# Side-chain replacements in a nanobody against antibiotic biosynthesis monooxygenase

The target was antibiotic biosynthesis monooxygenase from Pseudomonadota.

Target sequence: MIHVIAIITAKPGKRAEILKNFKDNVPAVHAEKGCIEYGATVDVEGGPFAKFGPDTFVVVEKWETMEDLKAHGASEHMKAYGAKNKDLVANRAVHVLSPA

Starting nanobody, numbered sequentially along the chain: AVQLQASGGGFVQPGGSLRLSCAASGPTLSRYNMGWFRQAPGKEREFVSYINSDGSTTYYADSVKGRFTISRDNSKNTVYLQMNSLRAEDTATYYCAKGNSYYSPDALEGYAYWGQGTQVTVSS

A model of the two together, with the target as the first chain:
Amino acid sequence: MIHVIAIITAKPGKRAEILKNFKDNVPAVHAEKGCIEYGATVDVEGGPFAKFGPDTFVVVEKWETMEDLKAHGASEHMKAYGAKNKDLVANRAVHVLSPA
Amino acid sequence: AVQLQASGGGFVQPGGSLRLSCAASGPTLSRYNMGWFRQAPGKEREFVSYINSDGSTTYYADSVKGRFTISRDNSKNTVYLQMNSLRAEDTATYYCAKGNSYYSPDALEGYAYWGQGTQVTVSS
Repeated sequence: MIHVIAIITAKPGKRAEILKNFKDNVPAVHAEKGCIEYGATVDVEGGPFAKFGPDTFVVVEKWETMEDLKAHGASEHMKAYGAKNKDLVANRAVHVLSPA
Repeated sequence: AVQLQASGGGFVQPGGSLRLSCAASGPTLSRYNMGWFRQAPGKEREFVSYINSDGSTTYYADSVKGRFTISRDNSKNTVYLQMNSLRAEDTATYYCAKGNSYYSPDALEGYAYWGQGTQVTVSS
């Protein structure tokens, strides 16, 4: 089982547009072989917790195998999603993790 | 495409019982949240029940609460829907599907691996 944490920082004011494009792509991703979990998260309101900030969201993923994750990255719907976001994203940090 | 196979449907009289099963060849269902949906002819697919991956959380549509019980046996890689006190309005094709933790249990868009359903017919 492979875990992914993808930290996506939008250009100022563009997070909502990326999240809309993300949501539109979700049915295709959920149908992929080996997709266990795939969803977008944002900071909770309030509390003493460190925050990523209002322009950032985090994609939290679980995949059955590294091969399934690689197929996901190469898929046509992910290419189309990336193209829609080309001018909206300021930074991406993608962490691919194994269970401890 | 991965598909979940629902089975165990049939003809039953009002007040009767059926137990549906959901299985997959290949993926281990113990990692997945699972849902049951149903669709009568000419109607939209509607939520019936949900169970999370370890079975600790379940939800039911109001129309089936108290009559239907969702369960899972991870050693058999199977999810079940026990349907008791069946009524004519329970007549539908029943589908199982894989859910996702980032969607409400009743949200259709959170489900994938749709396969062929199993027919349940409740009539005298």

All structures and outcomes described here were computed predictions of the binding interface, not measurements.

## 1. Tyr113Trp

The replacement Tyr113Trp, in the binder's CDR3, was predicted to be beneficial. Tyrosine had rested against target Ala31 and hydrogen-bonded to the backbone of target Glu32 and Gly34. Tryptophan kept the packing and bonded to the backbone of Ala31 itself, while binder Tyr32 and Ala112 gained packing against target Glu64 and Ala31, respectively. The broader indole ring may have covered this end of the target helix better. This candidate became the working design.

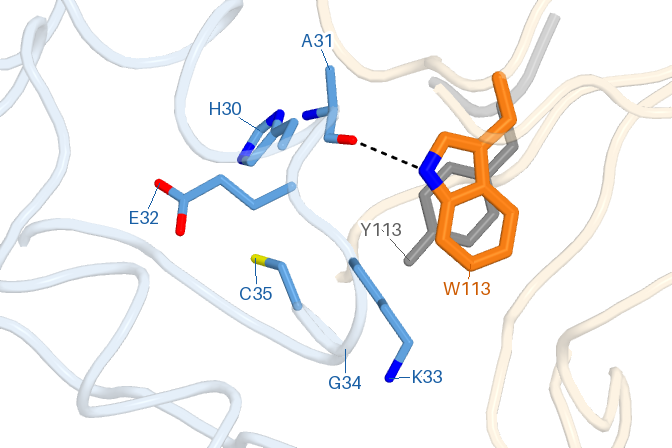
Tyr113Trp beside target residues His30 to Cys35, with the old side chain in gray, the new one in orange and the target's residues in blue. In every panel, a dashed line is a polar contact in that particular model; some don't hold up in repeat predictions, and the text doesn't count them.

## 2. Lys98Trp

Lys98Trp, in CDR3, was strongly disfavored by the calculation. Lysine had donated hydrogen bonds to the backbone of target His30 and Cys35, and with tryptophan the binder could not be placed reliably. A compact ammonium group on a flexible chain can reach carbonyl oxygens that a rigid, bulky ring probably could not. Lys98 stayed.

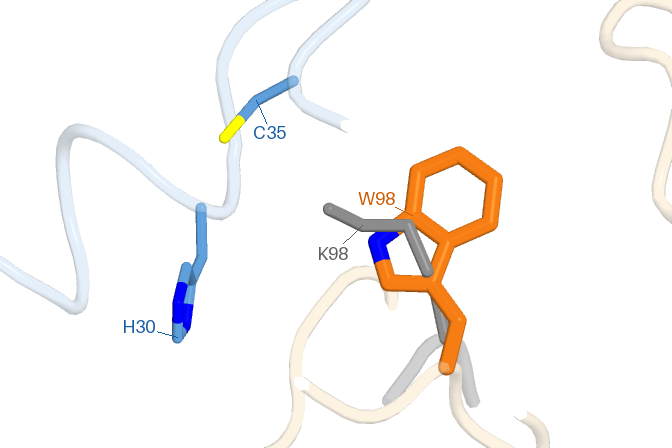
Lys98Trp with target His30 and Cys35.

## 3. Tyr32Arg + Trp113Tyr

The candidate carrying Tyr32Arg + Trp113Tyr was predicted to bind much more weakly than the working design. In CDR1, Tyr32 had lain against target Ile36 and Glu64 and hydrogen-bonded to the latter, while binder Trp113 had engaged target Ala31. No dependable model of the new complex emerged. Arginine might pair with glutamate but could be a poor substitute for a ring against isoleucine; because the earlier gain at position 113 was also undone, its share of the loss was unclear. Neither replacement was kept.

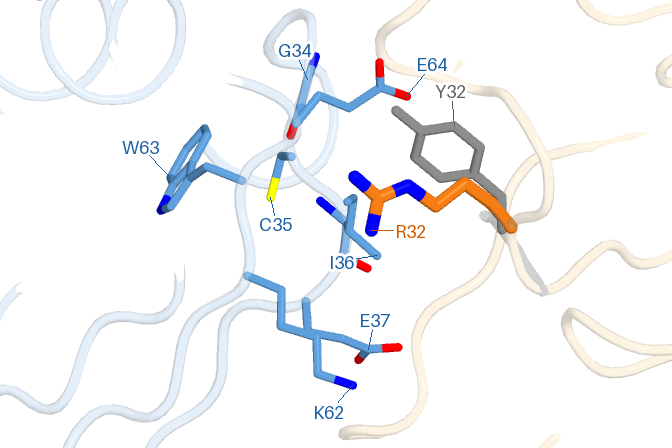
Tyr32Arg, laid onto the earlier design's pose, near target Ile36, Glu37 and Glu64.

## 4. Ser101Thr + Tyr102Phe

Together, the CDR3 replacements Ser101Thr + Tyr102Phe were predicted to be highly deleterious. Binder Ser101 had hydrogen-bonded to target Glu37 through both backbone and side chain, and binder Tyr102 had covered the target strand residues Tyr38, Gly39, Thr41 and Val60. The candidate's binding geometry was uncertain. Threonine's extra methyl group may have crowded the bonds to Glu37, although this pair alone could not show which replacement was responsible. The working design was unchanged.

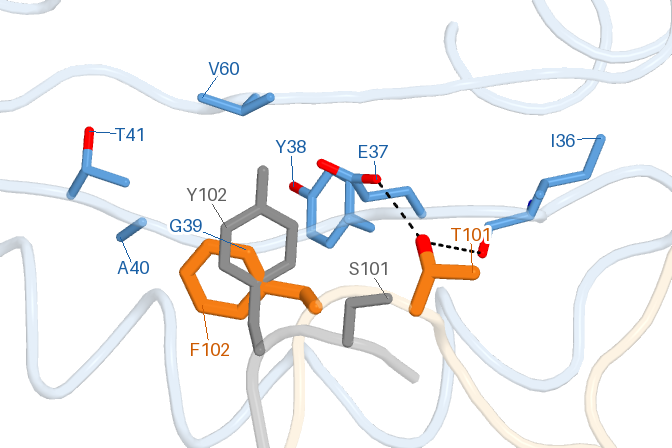
Ser101Thr + Tyr102Phe against target Glu37, Tyr38, Gly39, Thr41 and Val60.

## 5. Asn100Leu + Ser101His

Asn100Leu + Ser101His, also in CDR3, was far inferior by the score and was set aside. Asparagine had touched and hydrogen-bonded to target His30, next to the serine that held target Glu37. The prediction gave no trustworthy arrangement for the new residues. Leucine's side chain cannot hydrogen-bond and histidine is much larger than serine, so either could have disturbed this polar patch.

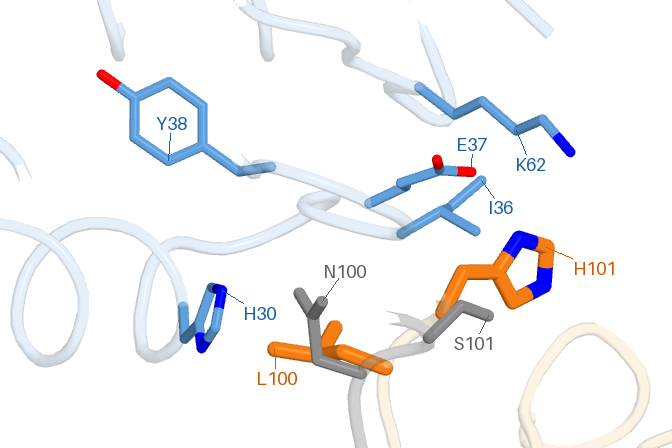
Asn100Leu + Ser101His near target His30, Ile36 and Glu37.

## 6. Ser101Arg + Tyr103Val

The calculation disfavored Ser101Arg + Tyr103Val. These CDR3 replacements removed the hydroxyl that bonded to target Glu37 and the ring that leaned on Val26 and His30 of the target helix. The complex was too uncertain to read new contacts from. Although arginine offered a charge complementary to Glu37, its length, the lost ring or both may have outweighed any attraction. The pair was dropped.

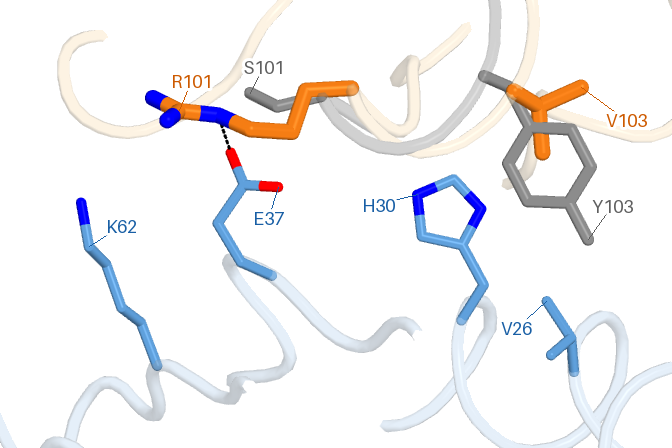
Ser101Arg + Tyr103Val with target Val26, His30, Glu37 and Lys62.

## 7. Asn100Leu + Tyr102Leu

With Asn100Leu + Tyr102Leu, the nanobody was predicted to bind far more weakly. CDR3 gave up the amide that bonded to target His30 and the flat ring that lay over target Gly39 and its neighbors, and no convincing binding mode was found. Leucine supplied neither a polar group nor an aromatic face, and either omission might have mattered. The working design remained the start plus Tyr113Trp.

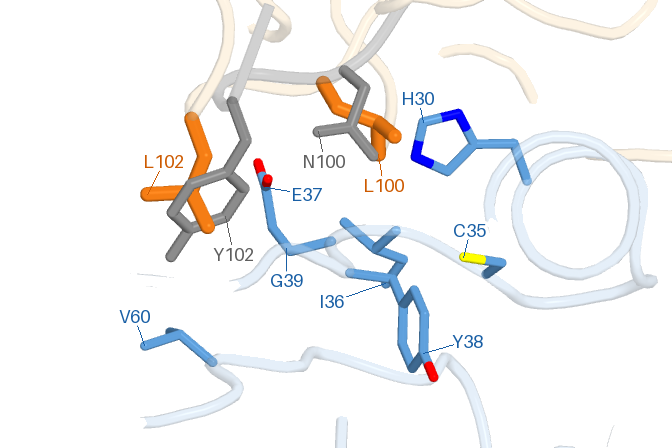
Asn100Leu + Tyr102Leu near target His30, Glu37, Gly39 and Val60.

## 8. Arg31Met + Tyr102Phe

With Arg31Met + Tyr102Phe, the nanobody was predicted to bind far more tightly. In CDR1, methionine lay against target Ile36 and Glu64 as arginine had, and in CDR3, phenylalanine covered the same strand residues as tyrosine. Binder Thr28 gained a hydrogen bond to target Glu64, while binder Tyr103 and Ala112 lost touch with target Val26 and Ala31, respectively.

Both replacements reduced polarity, which may have lowered the cost of shedding water against target Ile36 and Val60, but neither could be credited alone. Since Phe102 was accommodated here, Ser101Thr became the likelier cause of the loss in candidate 4. Both Met31 and Phe102 entered the working design.

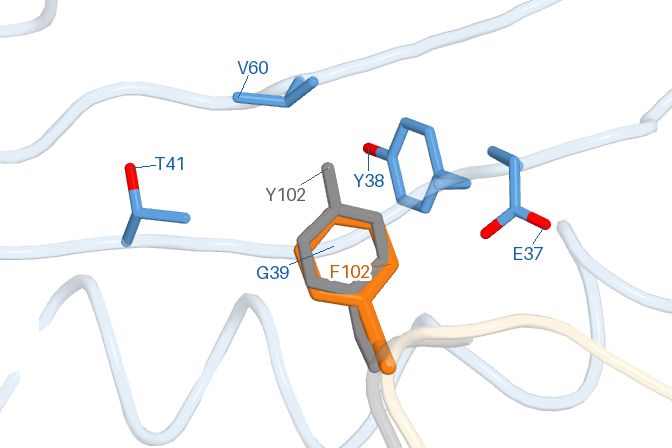
Tyr102Phe over target Tyr38, Gly39, Thr41 and Val60.

## 9. Phe102Val

Phe102Val was predicted to be strongly deleterious. The CDR3 phenylalanine had spanned target Tyr38, Gly39, Thr41 and Val60, whereas the valine candidate had no reliable placement. A glycine in a strand leaves room for a ring to lie close to the backbone, and valine was probably too short to fill that space. Hydrophobicity alone appeared insufficient, and Phe102 was retained.

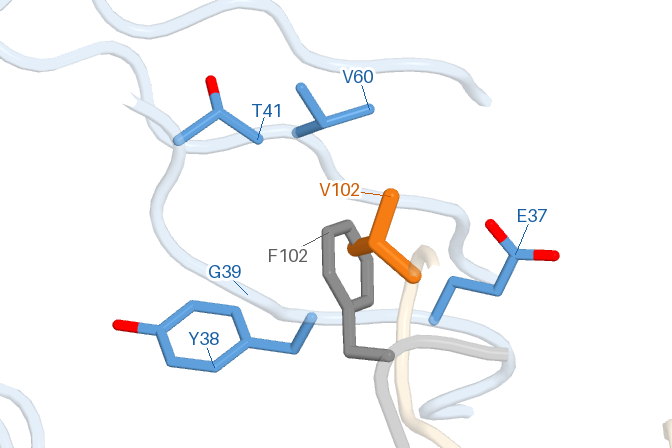
Phe102Val over target Tyr38, Gly39, Thr41 and Val60.

## 10. Phe102Tyr + Trp113Tyr

Restoring the original CDR3 tyrosines through Phe102Tyr + Trp113Tyr gave a candidate that was much inferior by the score. Tyr102 covered the same target residues as phenylalanine. Tyr113 still touched target Ala31, but bonded to the backbone of Glu32 and Gly34 where tryptophan had reached Ala31 and Glu32. Binder Thr28 lost its bond to target Glu64, and binder Tyr103 regained target Val26. These modest shifts did not readily explain so large a loss. Phe102 and Trp113 both stayed.

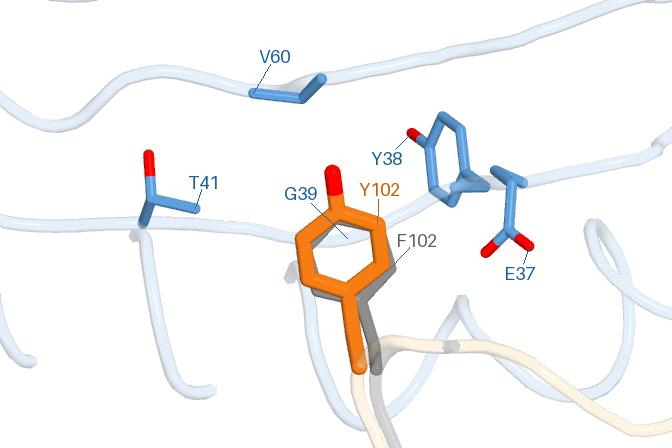
Phe102Tyr beside target Glu37, Tyr38, Gly39, Thr41 and Val60.

## 11. Asn100Ser

The calculation favored Asn100Ser. Asparagine had contacted target His30, whereas serine hydrogen-bonded to target Glu37, joining its CDR3 neighbor Ser101. A short hydroxyl side chain is a good donor to a carboxylate, and reinforcing that site was apparently worth more than the contact with His30. Ser100 was carried forward.

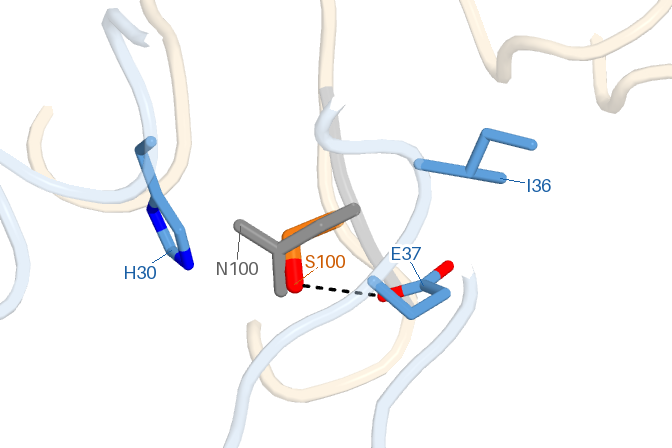
Asn100Ser with target His30, Ile36 and Glu37.

## 12. Lys98Leu + Trp113Leu

Lys98Leu + Trp113Leu was heavily disfavored by the calculation. In CDR3, lysine had bonded to the backbone of target His30 and Cys35, and tryptophan to that of target Ala31. The candidate could not be positioned with confidence. Leucine side chains have no donors, so these backbone groups presumably lost their partners, consistent with the earlier result for Lys98Trp. Neither replacement was adopted.

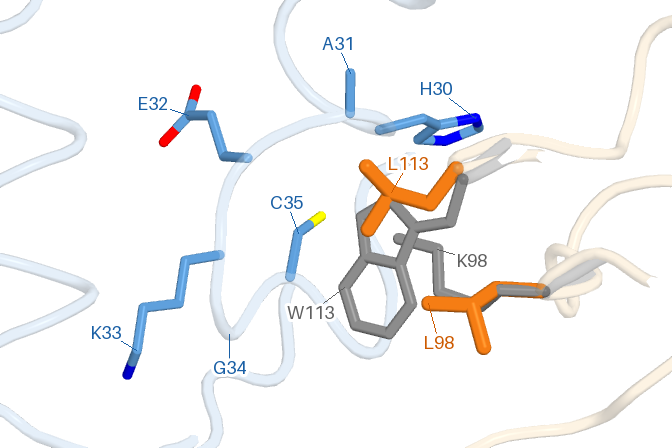
Lys98Leu + Trp113Leu, laid onto the earlier design's pose, beside target residues His30 to Cys35.

## 13. Tyr32Val

The CDR1 replacement Tyr32Val was predicted to weaken binding. Valine preserved the packing against target Ile36 but lost the hydrogen bond to target Glu64. Binder Met31 shifted from target Glu64 to Met1, and binder Lys98 and Trp113 lost their bonds to the backbone of target His30 and Ala31, respectively. Tyrosine's reach and hydroxyl therefore seemed to help seat the wider interface, and it was kept.

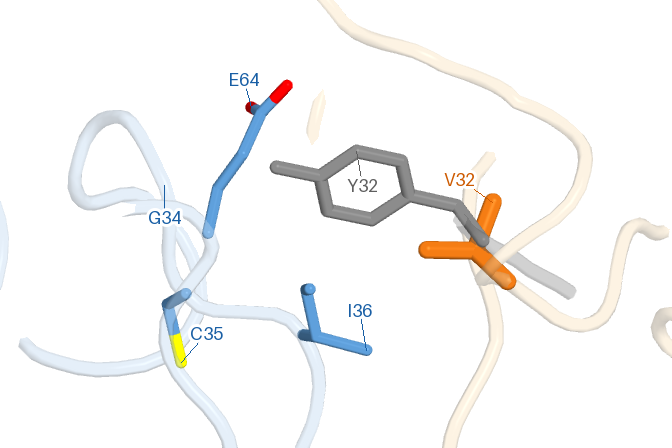
Tyr32Val near target Gly34, Cys35, Ile36 and Glu64.

## 14. Ser101Gly + Phe102Ser

Ser101Gly + Phe102Ser was predicted to be severely deleterious and was discarded. CDR3 lost the position 101 hydroxyl directed at target Glu37 and the ring over target Tyr38, Gly39 and Val60, and the modelled complex was unreliable. Losing the ring might have sufficed, as with Phe102Val, though glycine could also have made the loop too flexible.

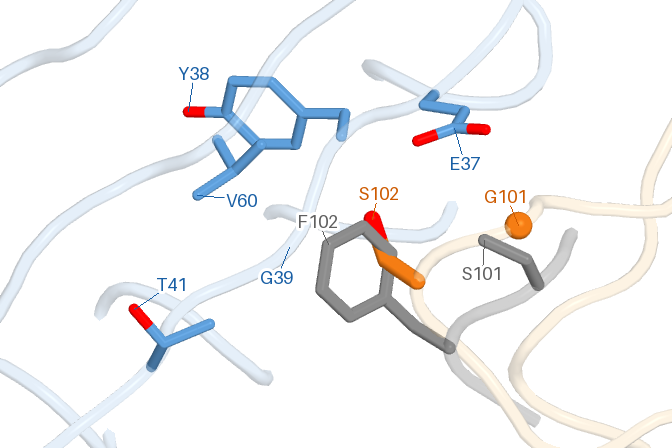
Ser101Gly + Phe102Ser against target Glu37, Tyr38, Gly39 and Val60.

## 15. Tyr103Phe

Tyr103Phe, in CDR3, was predicted to be neutral. Phenylalanine maintained the contact with target His30 and also reached target Val26, without a clear advantage. The hydroxyl thus seemed dispensable, with either ring able to rest on the helix. The working design kept Tyr103.

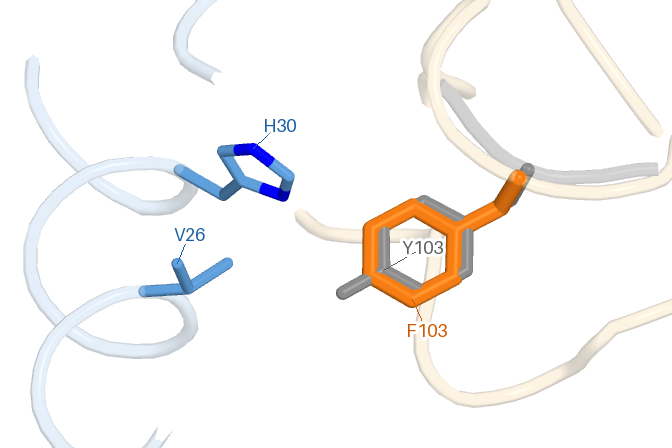
Tyr103Phe beside target Val26 and His30.

## 16. Met31Lys + Tyr103Ser

The pair Met31Lys + Tyr103Ser was inferior by the score. In CDR1, lysine touched target Ile36 and Glu64 as methionine had, but formed no salt bridge. In CDR3, serine lost target His30 and found no lasting partner. Binder Thr28 also lost its bonding to target Glu64, while binder Tyr32 gained packing there. The missing ring or a charge beside Ile36 could have accounted for the decline, and neither replacement was retained.

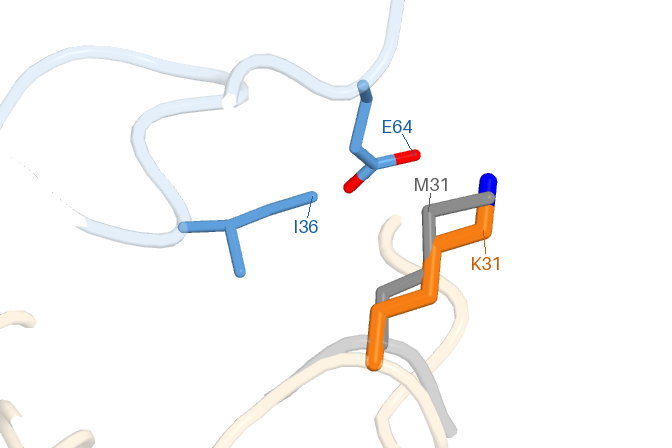
Met31Lys with target Ile36 and Glu64.

## 17. Met31Phe + Met34Ile

The CDR1 pair Met31Phe + Met34Ile was superior by the score. Phenylalanine kept the contacts with target Ile36 and Glu64 and extended to target Met1. Binder Tyr32 again gained packing against Glu64 as binder Thr28 lost its bonds there, suggesting that those bonds were not essential. Binder position 34 made no consistent target contact before or after. Wider nonpolar coverage by Phe31 was a plausible explanation, but an effect of Ile34 on loop shape could not be excluded. Both joined the working design.

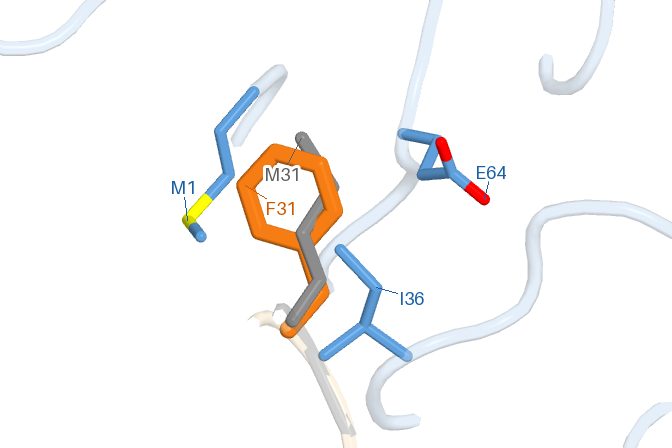
Met31Phe with target Met1, Ile36 and Glu64.

## The resulting design

Candidate 17 was the best of the series. It differed from the start by Arg31Phe + Met34Ile + Asn100Ser + Tyr102Phe + Tyr113Trp, had a confidently modelled interface and was predicted to bind much more tightly than the starting nanobody.

Final sequence: AVQLQASGGGFVQPGGSLRLSCAASGPTLSFYNIGWFRQAPGKEREFVSYINSDGSTTYYADSVKGRFTISRDNSKNTVYLQMNSLRAEDTATYYCAKGSSFYSPDALEGYAWWGQGTQVTVSS

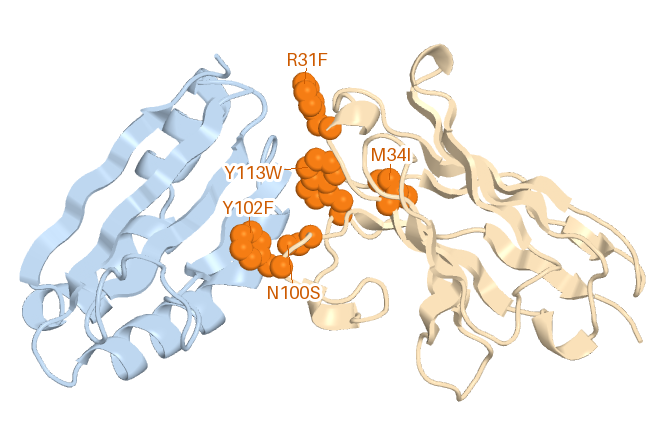
The whole final complex, with the target in pale blue, the binder in pale orange and the side chains that differ from the start as orange spheres.

## What the predictions favored against this target

Along the target's strands, the predictions favored small polar residues next to an aromatic ring. Binder Ser100 and Ser101, joined by Asn33, hydrogen-bonded to target Glu37, while binder Phe102 covered the surface around target Gly39 and Val60.

At the target's helix and adjoining loop, they favored backbone-directed donors and broad rings: binder Lys98 for target His30 and Cys35, binder Trp113 for target Ala31, and tyrosine or phenylalanine at binder position 103 against His30. Around target Ile36 and Glu64, the best designs combined a nonpolar residue at binder position 31 with the ring and hydroxyl of Tyr32.

The clearest things to avoid, each tested alone, were tryptophan in place of binder Lys98 and valine in place of the rings at 32 or 102. Candidates that replaced Ser101, put leucine at 100 or shrank residue 103 were also disfavored, though always alongside another replacement. No candidate that added a positive charge near the target's glutamates was favored, which suggested that fit and hydrogen-bond geometry mattered more here than complementary charge.